Q: The antibody Fv covers a patch of loops on its target, 2-iminobutanoate/2-iminopropanoate deaminase.

The target sequence is: MSSLVRKVISTAKAPAAIGPYSQAVQVDRTVYVSGQVGLDPSSGKLVPGGVVEETKQALTNMGEILKAAGCDFTNVVKTTVLLADMNDFTTVNEIYKQYFKSNFPARAAYQVAALPLGSRVEIEAIAVQGPLSIATL

The starting binder is: VH: EVTLKESGPALVKPTQTLTLTCTFSGFSPNELYHYDGWIRQPPGKALEWLANINYFGDKYYNPSLKNRLTISKDTSKNQVVLTMTNMDPVDTATYYCARSGGAGTDVWGQGTMVTVSS VL: DIQMTQSPSSLSASVGDRVTITCLASEDITDYLAWYQQKPGKAPKLLIYAADDLESGVPSRFSGSGSGTDYTLTISSLQPEDFATYYCQQLYSKLRTFGGGTKVEIK

Backbone model:
Amino acid sequence: MSSLVRKVISTAKAPAAIGPYSQAVQVDRTVYVSGQVGLDPSSGKLVPGGVVEETKQALTNMGEILKAAGCDFTNVVKTTVLLADMNDFTTVNEIYKQYFKSNFPARAAYQVAALPLGSRVEIEAIAVQGPLSIATL
Amino acid sequence: EVTLKESGPALVKPTQTLTLTCTFSGFSPNELYHYDGWIRQPPGKALEWLANINYFGDKYYNPSLKNRLTISKDTSKNQVVLTMTNMDPVDTATYYCARSGGAGTDVWGQGTMVTVSS
Amino acid sequence: DIQMTQSPSSLSASVGDRVTITCLASEDITDYLAWYQQKPGKAPKLLIYAADDLESGVPSRFSGSGSGTDYTLTISSLQPEDFATYYCQQLYSKLRTFGGGTKVEIK
């Protein structure tokens, strides 16, 4: 008889959700973070510097949304990395490792035909709130 | 590099309809995540937000002026148009077009003074 | 509709003074607040977005603080070019609202 609560996560510190989507949606302890591109949250424009700077900014934007949901990168259990060009994957991966340092999320990574605004990278995430215990054998 | 320029009449008679056009200059493929709109300022008084329109054409109006305002966008001309009906001398103000993100209004036109008198 | 109460409406200060301006929102606006500087005859200029983030090119003597309903703009050491009118604006609602403004004058 009880229903789950659906909560919209919003922060002024990440690019606004201008369109029919939310920055993130929480159900129970699970947080579904919208795909982030390298947008400067104040100007709404892609940061200069190509895939390197866009990846840093996309992960910074994700970090702000996670924080608004009471999470950080250690709460992330799944990522999807969308690339404009698969040749950029090694570069993106080196930056990714600066944010996801241990107990890495499950991940899919692949090239797409196009990304919003001509972005070089887009990263979405699923996170789980609360302290997460690491299972041992 | 996005710049905004207001155009329209400098003088309007009471009861007439004001039409203001904002023309955007600067070519950017990154215009999806903004609101474009209008803010006015009577001489010596505070800023008053009037209306916004987003990329998808969703429109938002100041509730106190809602019955008098219409905002529209012509993407082929890079223009946002404000129409305000039944003008009155109290509507004399500088009218700015502006572009905002979700957390601040970072691009402003120079403003255009509109005087309402007989 | 979210109302913004800005105070003081005016103040007199000397070069070098610390100046503090406040805005109170009628409801929690969750850091969706911007601060603007306006000089006579000019369009407003964005100083602070998202409550405490400094816009590019704005001097570090400007800072924003606060949360919830209570927000503050601070000028740590007033300079001659800082004599202007300052406005806050909430962007939490799609129906934007400005504070009444604060005129900062030479004492």

What does that surface offer?

A: The target presents hydrophobic Ile18, Leu39, Pro116 and Leu117, charged Lys13, and a polar turn at Ser42 and Ser43. All structures and binding effects here are computed estimates that would need confirming by experiment. Binder residues are labelled heavy or light, with sequential numbering along each chain.

Q: Tell me plainly whether heavy Gly101Ser with light Tyr92Lys helps or harms binding.

A: Neither original residue, in CDR-H3 and CDR-L3 respectively, has a steady target contact. The pair is predicted to help and becomes the parent sequence. Heavy Ser101 hydrogen-bonds to the target's Ser42 backbone and rests against Ser43, although heavy His34 loses its bond to that turn. Light Lys92 makes no lasting contact, so the new hydroxyl is the likelier contributor.

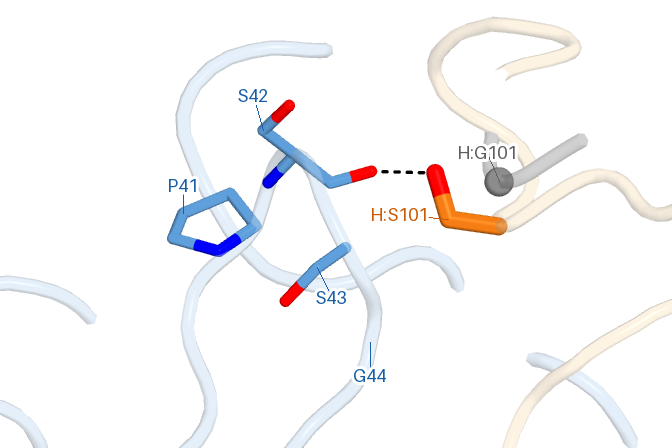
Heavy Gly101Ser beside target Pro41 to Gly44, with the old side chain gray, the new orange and the target blue. Each close-up shows one of several predicted models, with close polar atoms joined by dashes; some don't hold up in repeat predictions, and the text doesn't count them.

Q: Is heavy Asn30Gly with heavy Ser101Phe likely to gain or lose affinity?

A: Heavy Asn30, in CDR-H1, touches target Leu117, and heavy Ser101 holds the turn. The variant is likely to lose much affinity, and no reliable bound arrangement emerges. Phenylalanine has no hydroxyl and may crowd the turn.

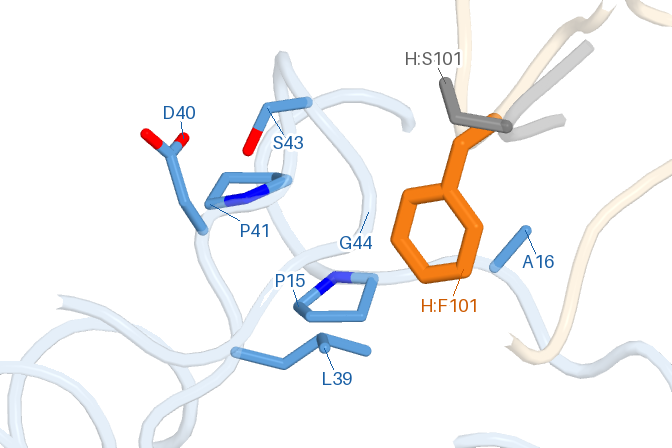
Heavy Ser101Phe near target Ala16, Leu39, Pro41 and Ser43.

Q: What verdict would you give heavy His34Tyr with heavy Asp106Ser?

A: Heavy His34 grazes target Ile18, and heavy Asp106 grazes target Ser43. Unfavourable; predicted binding goes down. Heavy Tyr34 bonds to the target's Ser43 backbone and meets Gly44, but heavy Ser101 loses its hold, and heavy Ser106 has no steady partner. The larger ring may displace its neighbour from the turn.

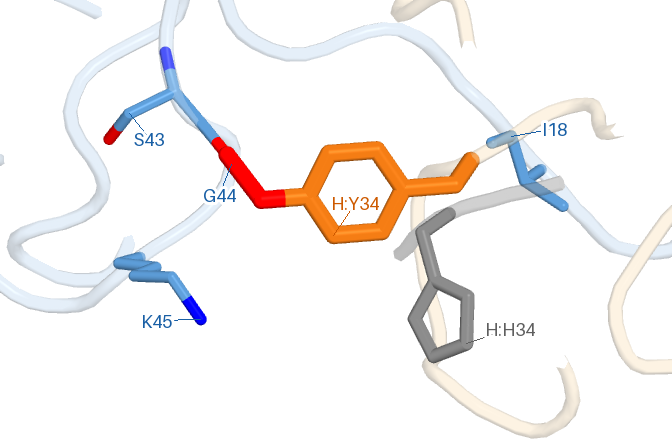
Heavy His34Tyr with target Ile18, Ser43 and Gly44.

Q: How would binding shift with heavy Ser101Phe and light Thr30Ser?

A: Heavy Ser101 bonds to the turn, while light Thr30 only brushes target Ala12. Binding would likely weaken sharply, with no dependable placement. Two setbacks now share the phenylalanine, which casts suspicion on it.

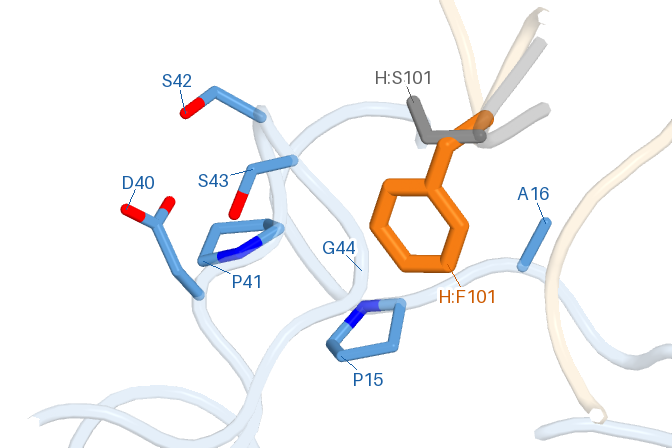
Heavy Ser101Phe among target Ala16, Pro41, Ser42 and Ser43.

Q: What happens with heavy Tyr35Arg and light Tyr32Pro?

A: Heavy Tyr35 lies against target Ile18. Light Tyr32, in CDR-L1, hydrogen-bonds to the target's Ser10 and Thr11 backbone and covers Ala12. Binding likely drops steeply, and the complex is uncertain. Removing aromatic contacts from both chains could explain it.

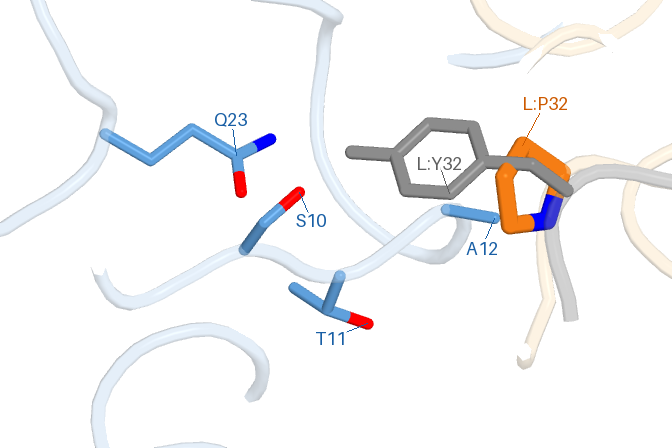
Light Tyr32Pro, laid onto the parent's pose, near target Ser10, Thr11 and Ala12.

Q: Does heavy Asn30Asp with light Tyr32Leu help or harm?

A: The asparagine touches target Leu117, and the tyrosine bonds to target Ser10 and Thr11. The prediction is severe harm, without a trustworthy binding mode. Leucine is hydrophobic but cannot supply the tyrosine's hydrogen bonds, and aspartate may sit poorly beside a target leucine.

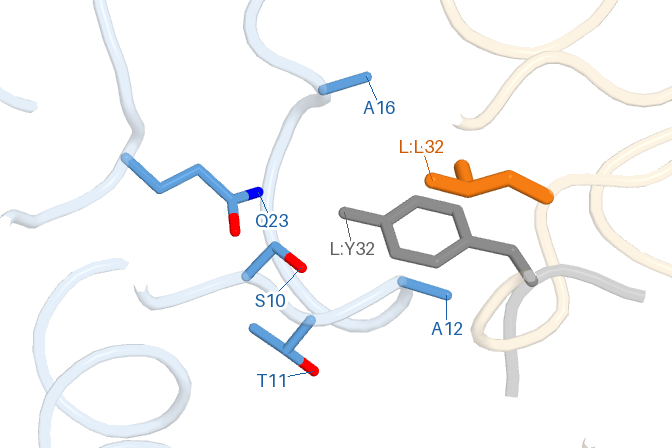
Light Tyr32Leu facing target Ser10, Thr11 and Ala12.

Q: Assess heavy Leu32Phe with heavy Gly102Arg for affinity.

A: Heavy Leu32 nestles against target Pro116 and Leu117, and heavy Gly102 skims target Ala16. A large loss is likely. The binder cannot be placed reliably, perhaps because both substitutions add bulk where room is limited.

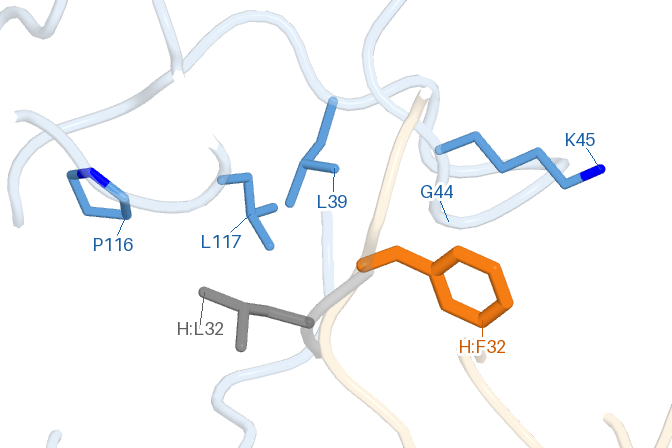
Heavy Leu32Phe near target Leu39, Pro116 and Leu117.

Q: What is your verdict on light Tyr49His with light Lys94Leu?

A: Light Tyr49, a framework residue, leans on target Ser42, while light Lys94 hardly reaches target Ala17. Strongly unfavourable; modelled binding falls, leaving no clear arrangement. The smaller histidine may support the turn less well, though either substitution could be responsible.

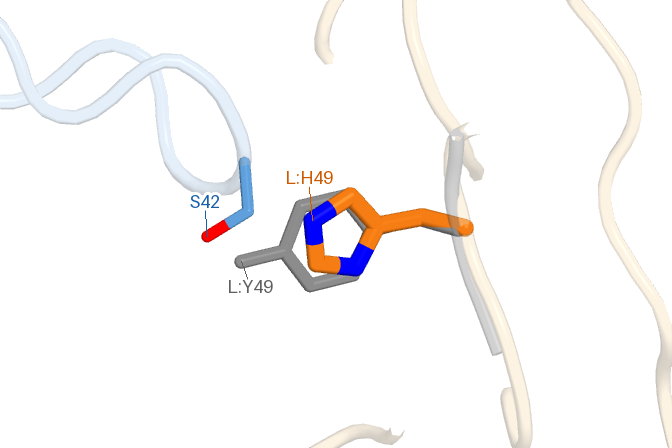
Light Tyr49His beside target Ser42.

Q: How would binding shift if the binder took on heavy Tyr33Ile and light Ala50Tyr?

A: Heavy Tyr33 spans target Ile18, Leu39, Pro116 and Leu117. Light Ala50 fits against target Ala12 and Lys13, its backbone bonding to the lysine. Binding would probably weaken greatly, with no convincing complex. Isoleucine may cover too little at one site, and tyrosine may overfill the other.

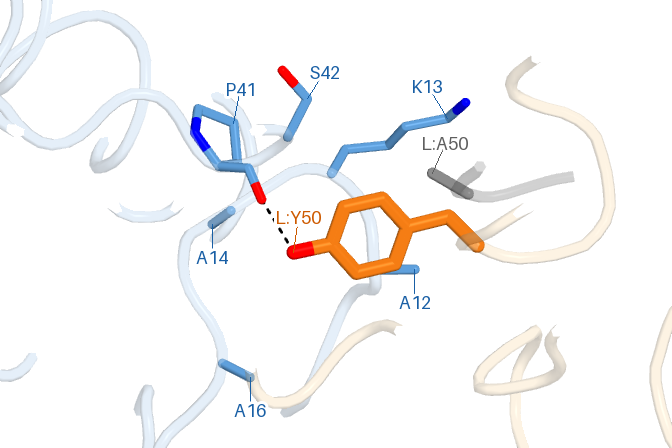
Light Ala50Tyr near target Ala12, Lys13 and Pro41.

Q: What happens in the variant with heavy Asn30Gln and heavy Ser101Gly?

A: The parent residues contact target Leu117 and the turn, respectively. Binding likely goes far down, and new contacts cannot be assigned. Losing the hydroxyl may matter, but the starting binder also has glycine there, so glutamine may share the blame.

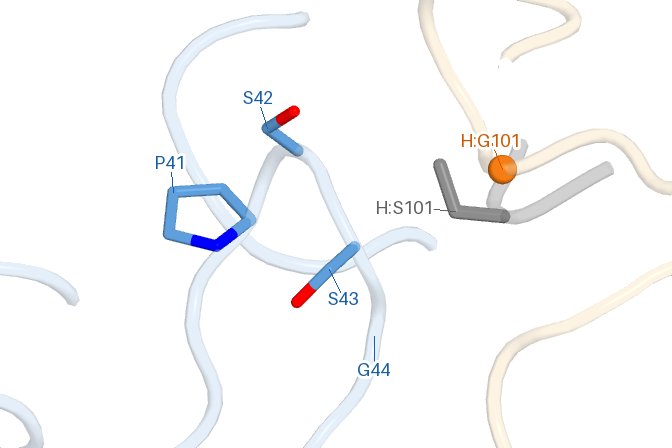
Heavy Ser101Gly beside target Pro41 to Gly44.

Q: Tell me whether heavy Ser101Gly with light Tyr49Pro helps or harms.

A: Both original residues engage target Ser42. The pair is expected to harm binding badly, and no settled pose appears. It plausibly removes two supports from one turn, and proline may also distort the framework.

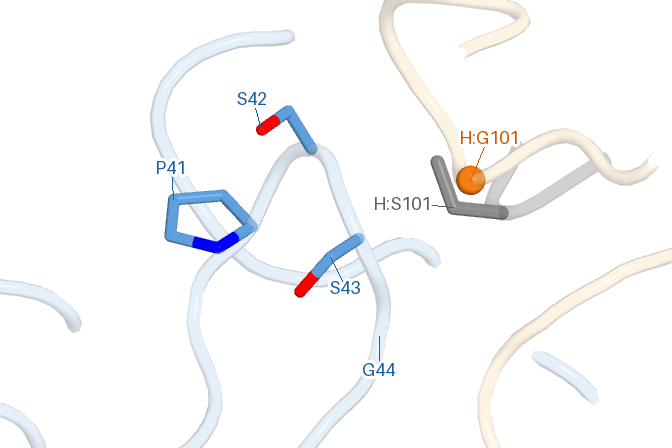
Heavy Ser101Gly with target Pro41, Ser42, Ser43 and Gly44.

Q: Is heavy Gly57Asp with light Glu55Gln likely to gain or lose affinity?

A: Heavy Gly57, in CDR-H2, has no stable contact, and light Glu55, in CDR-L2, hydrogen-bonds to target Ser42. A gain is likely, and this becomes the parent sequence. Light Gln55 keeps the bond, suggesting that it needs no charge, while heavy Asp57 finds no steady partner. Heavy His34 regains the target's Ser43 backbone and Gly44, though heavy Leu32 slips off target Leu117 and heavy Tyr33 off target Ile18. Neither substitution can be credited alone.

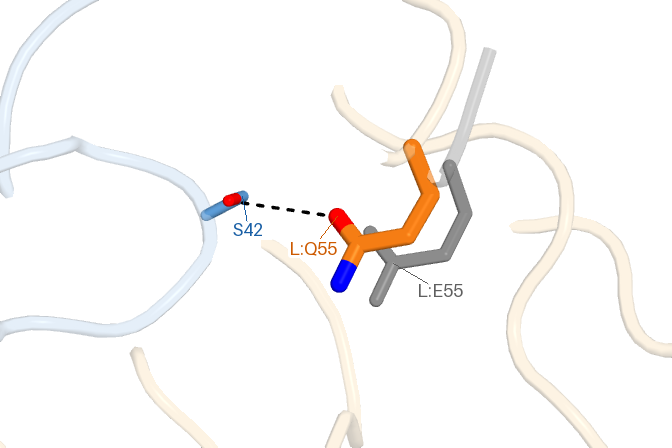
Light Glu55Gln beside target Ser42.

Q: What verdict goes to heavy Tyr33Met with heavy Tyr35Asp?

A: These CDR-H1 tyrosines together cover target Leu39, Leu117 and Ile18. Very unfavourable; computed binding goes down and the pose is unresolved. Hydrophobic surface probably suits broad rings better than a flexible chain and a carboxylate.

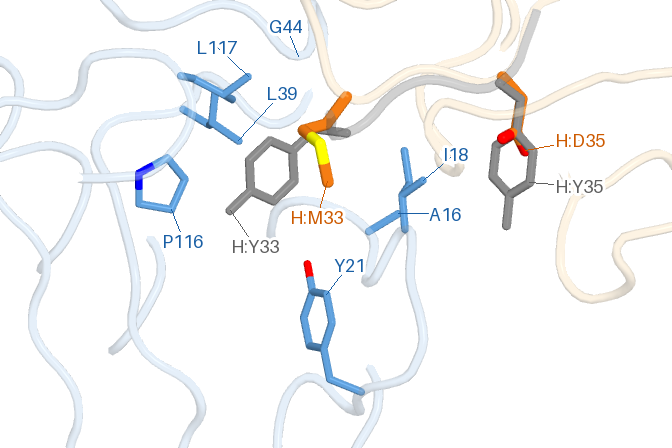
Heavy Tyr33Met and Tyr35Asp near target Ile18, Leu39 and Leu117.

Q: How would heavy His34Tyr with heavy Asp57Gly shift binding?

A: Heavy His34 now bonds to the target's Ser43 backbone and touches Gly44, while heavy Asp57 has no regular contact. Binding would likely weaken greatly, without a credible placement. Tyrosine again seems ill-suited beside the turn, although the return to glycine may also cost something.

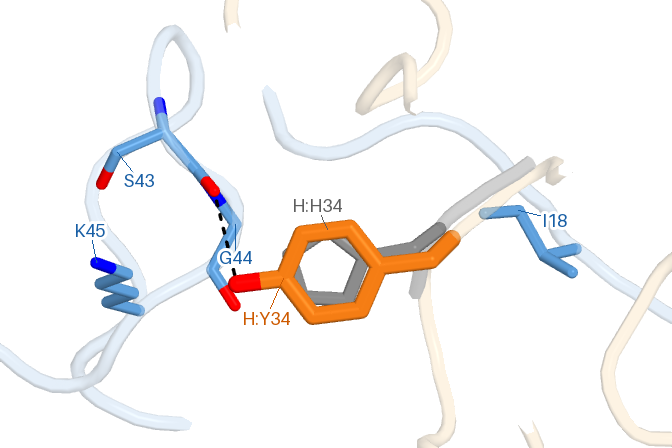
Heavy His34Tyr near target Ile18, Ser43 and Gly44.

Q: What happens with heavy Ser101Ala and heavy Gly104Asp?

A: Heavy Ser101 now bonds to the backbones of target Pro41 and Ser42, and heavy Gly104 just reaches the latter. Binding likely falls a long way. Heavy Asp104 gains a hydrogen bond to target Ser42, but heavy Ala101 only skims the turn. The new bond apparently cannot repay the lost ones, or the cost of drawing a charge out of water.

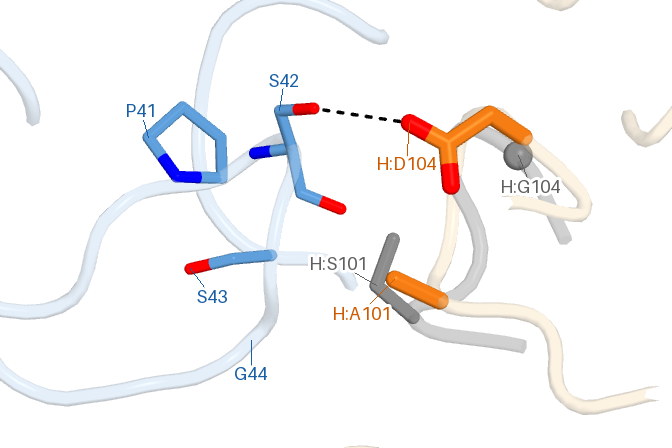
Heavy Ser101Ala and Gly104Asp beside target Pro41 to Gly44.

Q: Does heavy Thr105Ile with heavy Asp106Ser help or harm?

A: In CDR-H3, heavy Thr105 has no persistent contact, and heavy Asp106 brushes target Ser42 and Ser43. The pair is predicted to help and joins the parent sequence. Neither new residue touches the target steadily, though heavy Tyr33 picks up target Pro116. The contacts do not really explain the gain, which may be indirect.

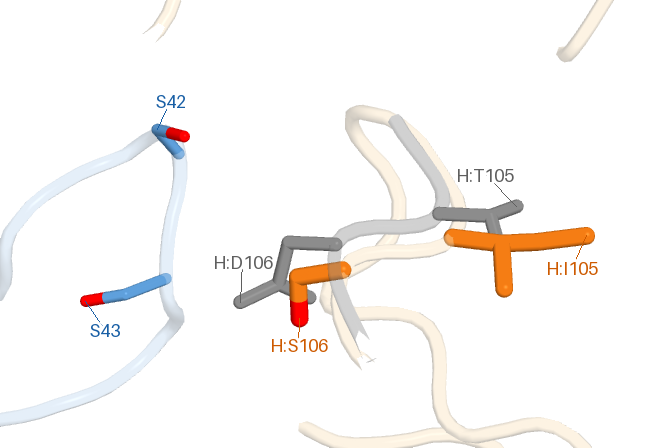
Heavy Thr105Ile and Asp106Ser with target Ser42 and Ser43.

Q: Assess whether heavy Tyr35Met with light Tyr49His gains or loses affinity.

A: The tyrosines rest on target Ile18 and Ser42, respectively. The variant likely loses a great deal. Light His49 still meets target Ser42, but heavy Met35 leaves target Ile18. Heavy Asn54 trades packing on that isoleucine for a bond to its backbone, light Lys94 bonds to the target's Ala17 backbone, and heavy Ser101 loses its bond to target Pro41. The added polar contacts seem a poor exchange for hydrophobic cover.

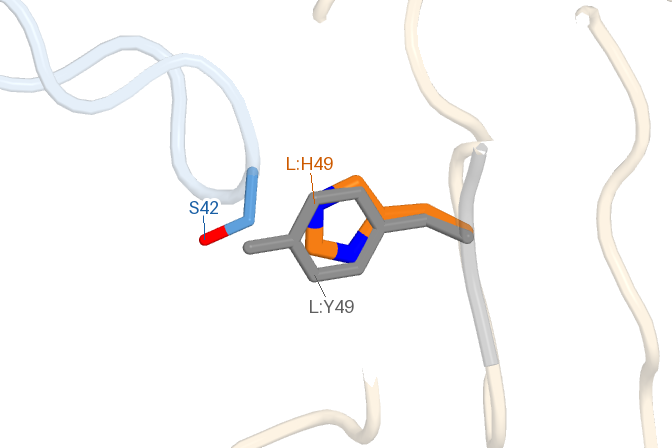
Light Tyr49His next to target Ser42.

Q: Which design comes out best?

A: The one carrying heavy Gly57Asp, Gly101Ser, Thr105Ile and Asp106Ser, with light Glu55Gln and Tyr92Lys. It is predicted to bind far better than the start, with moderate confidence in its interface.

Its sequence is: VH: EVTLKESGPALVKPTQTLTLTCTFSGFSPNELYHYDGWIRQPPGKALEWLANINYFDDKYYNPSLKNRLTISKDTSKNQVVLTMTNMDPVDTATYYCARSSGAGISVWGQGTMVTVSS VL: DIQMTQSPSSLSASVGDRVTITCLASEDITDYLAWYQQKPGKAPKLLIYAADDLQSGVPSRFSGSGSGTDYTLTISSLQPEDFATYYCQQLKSKLRTFGGGTKVEIK

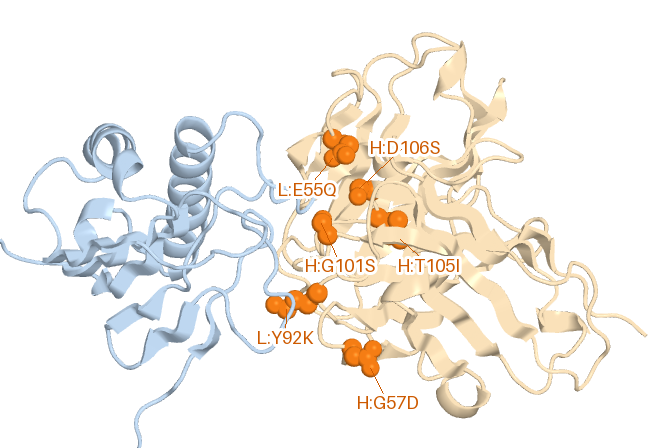
The final complex, with the target pale blue, the binder pale orange and the side chains that differ from the start as orange spheres.

Q: What does this target want from a binder?

A: The predictions favour a small hydrogen-bond donor, heavy Ser101, against the backbone of the polar turn, supported by heavy His34, light Tyr49 and light Gln55. They favour aromatic cover on the hydrophobic surface: heavy Tyr33 on target Leu39, Pro116 and Leu117, and heavy Tyr35 on target Ile18. Light Tyr32 offers both ring and hydroxyl to target Ser10 through Ala12. Heavy Phe56 covers target Gly19 and Pro20, and light Asp52 and Asp53 form salt bridges with target Lys13, though no step varies these three.

The predictions discourage replacing the contact tyrosines, removing the hydroxyl of heavy Ser101, or adding bulk at heavy positions 32, 34, 101 and 102 or light position 50. Because the substitutions all come in pairs, each single-position preference remains an inference.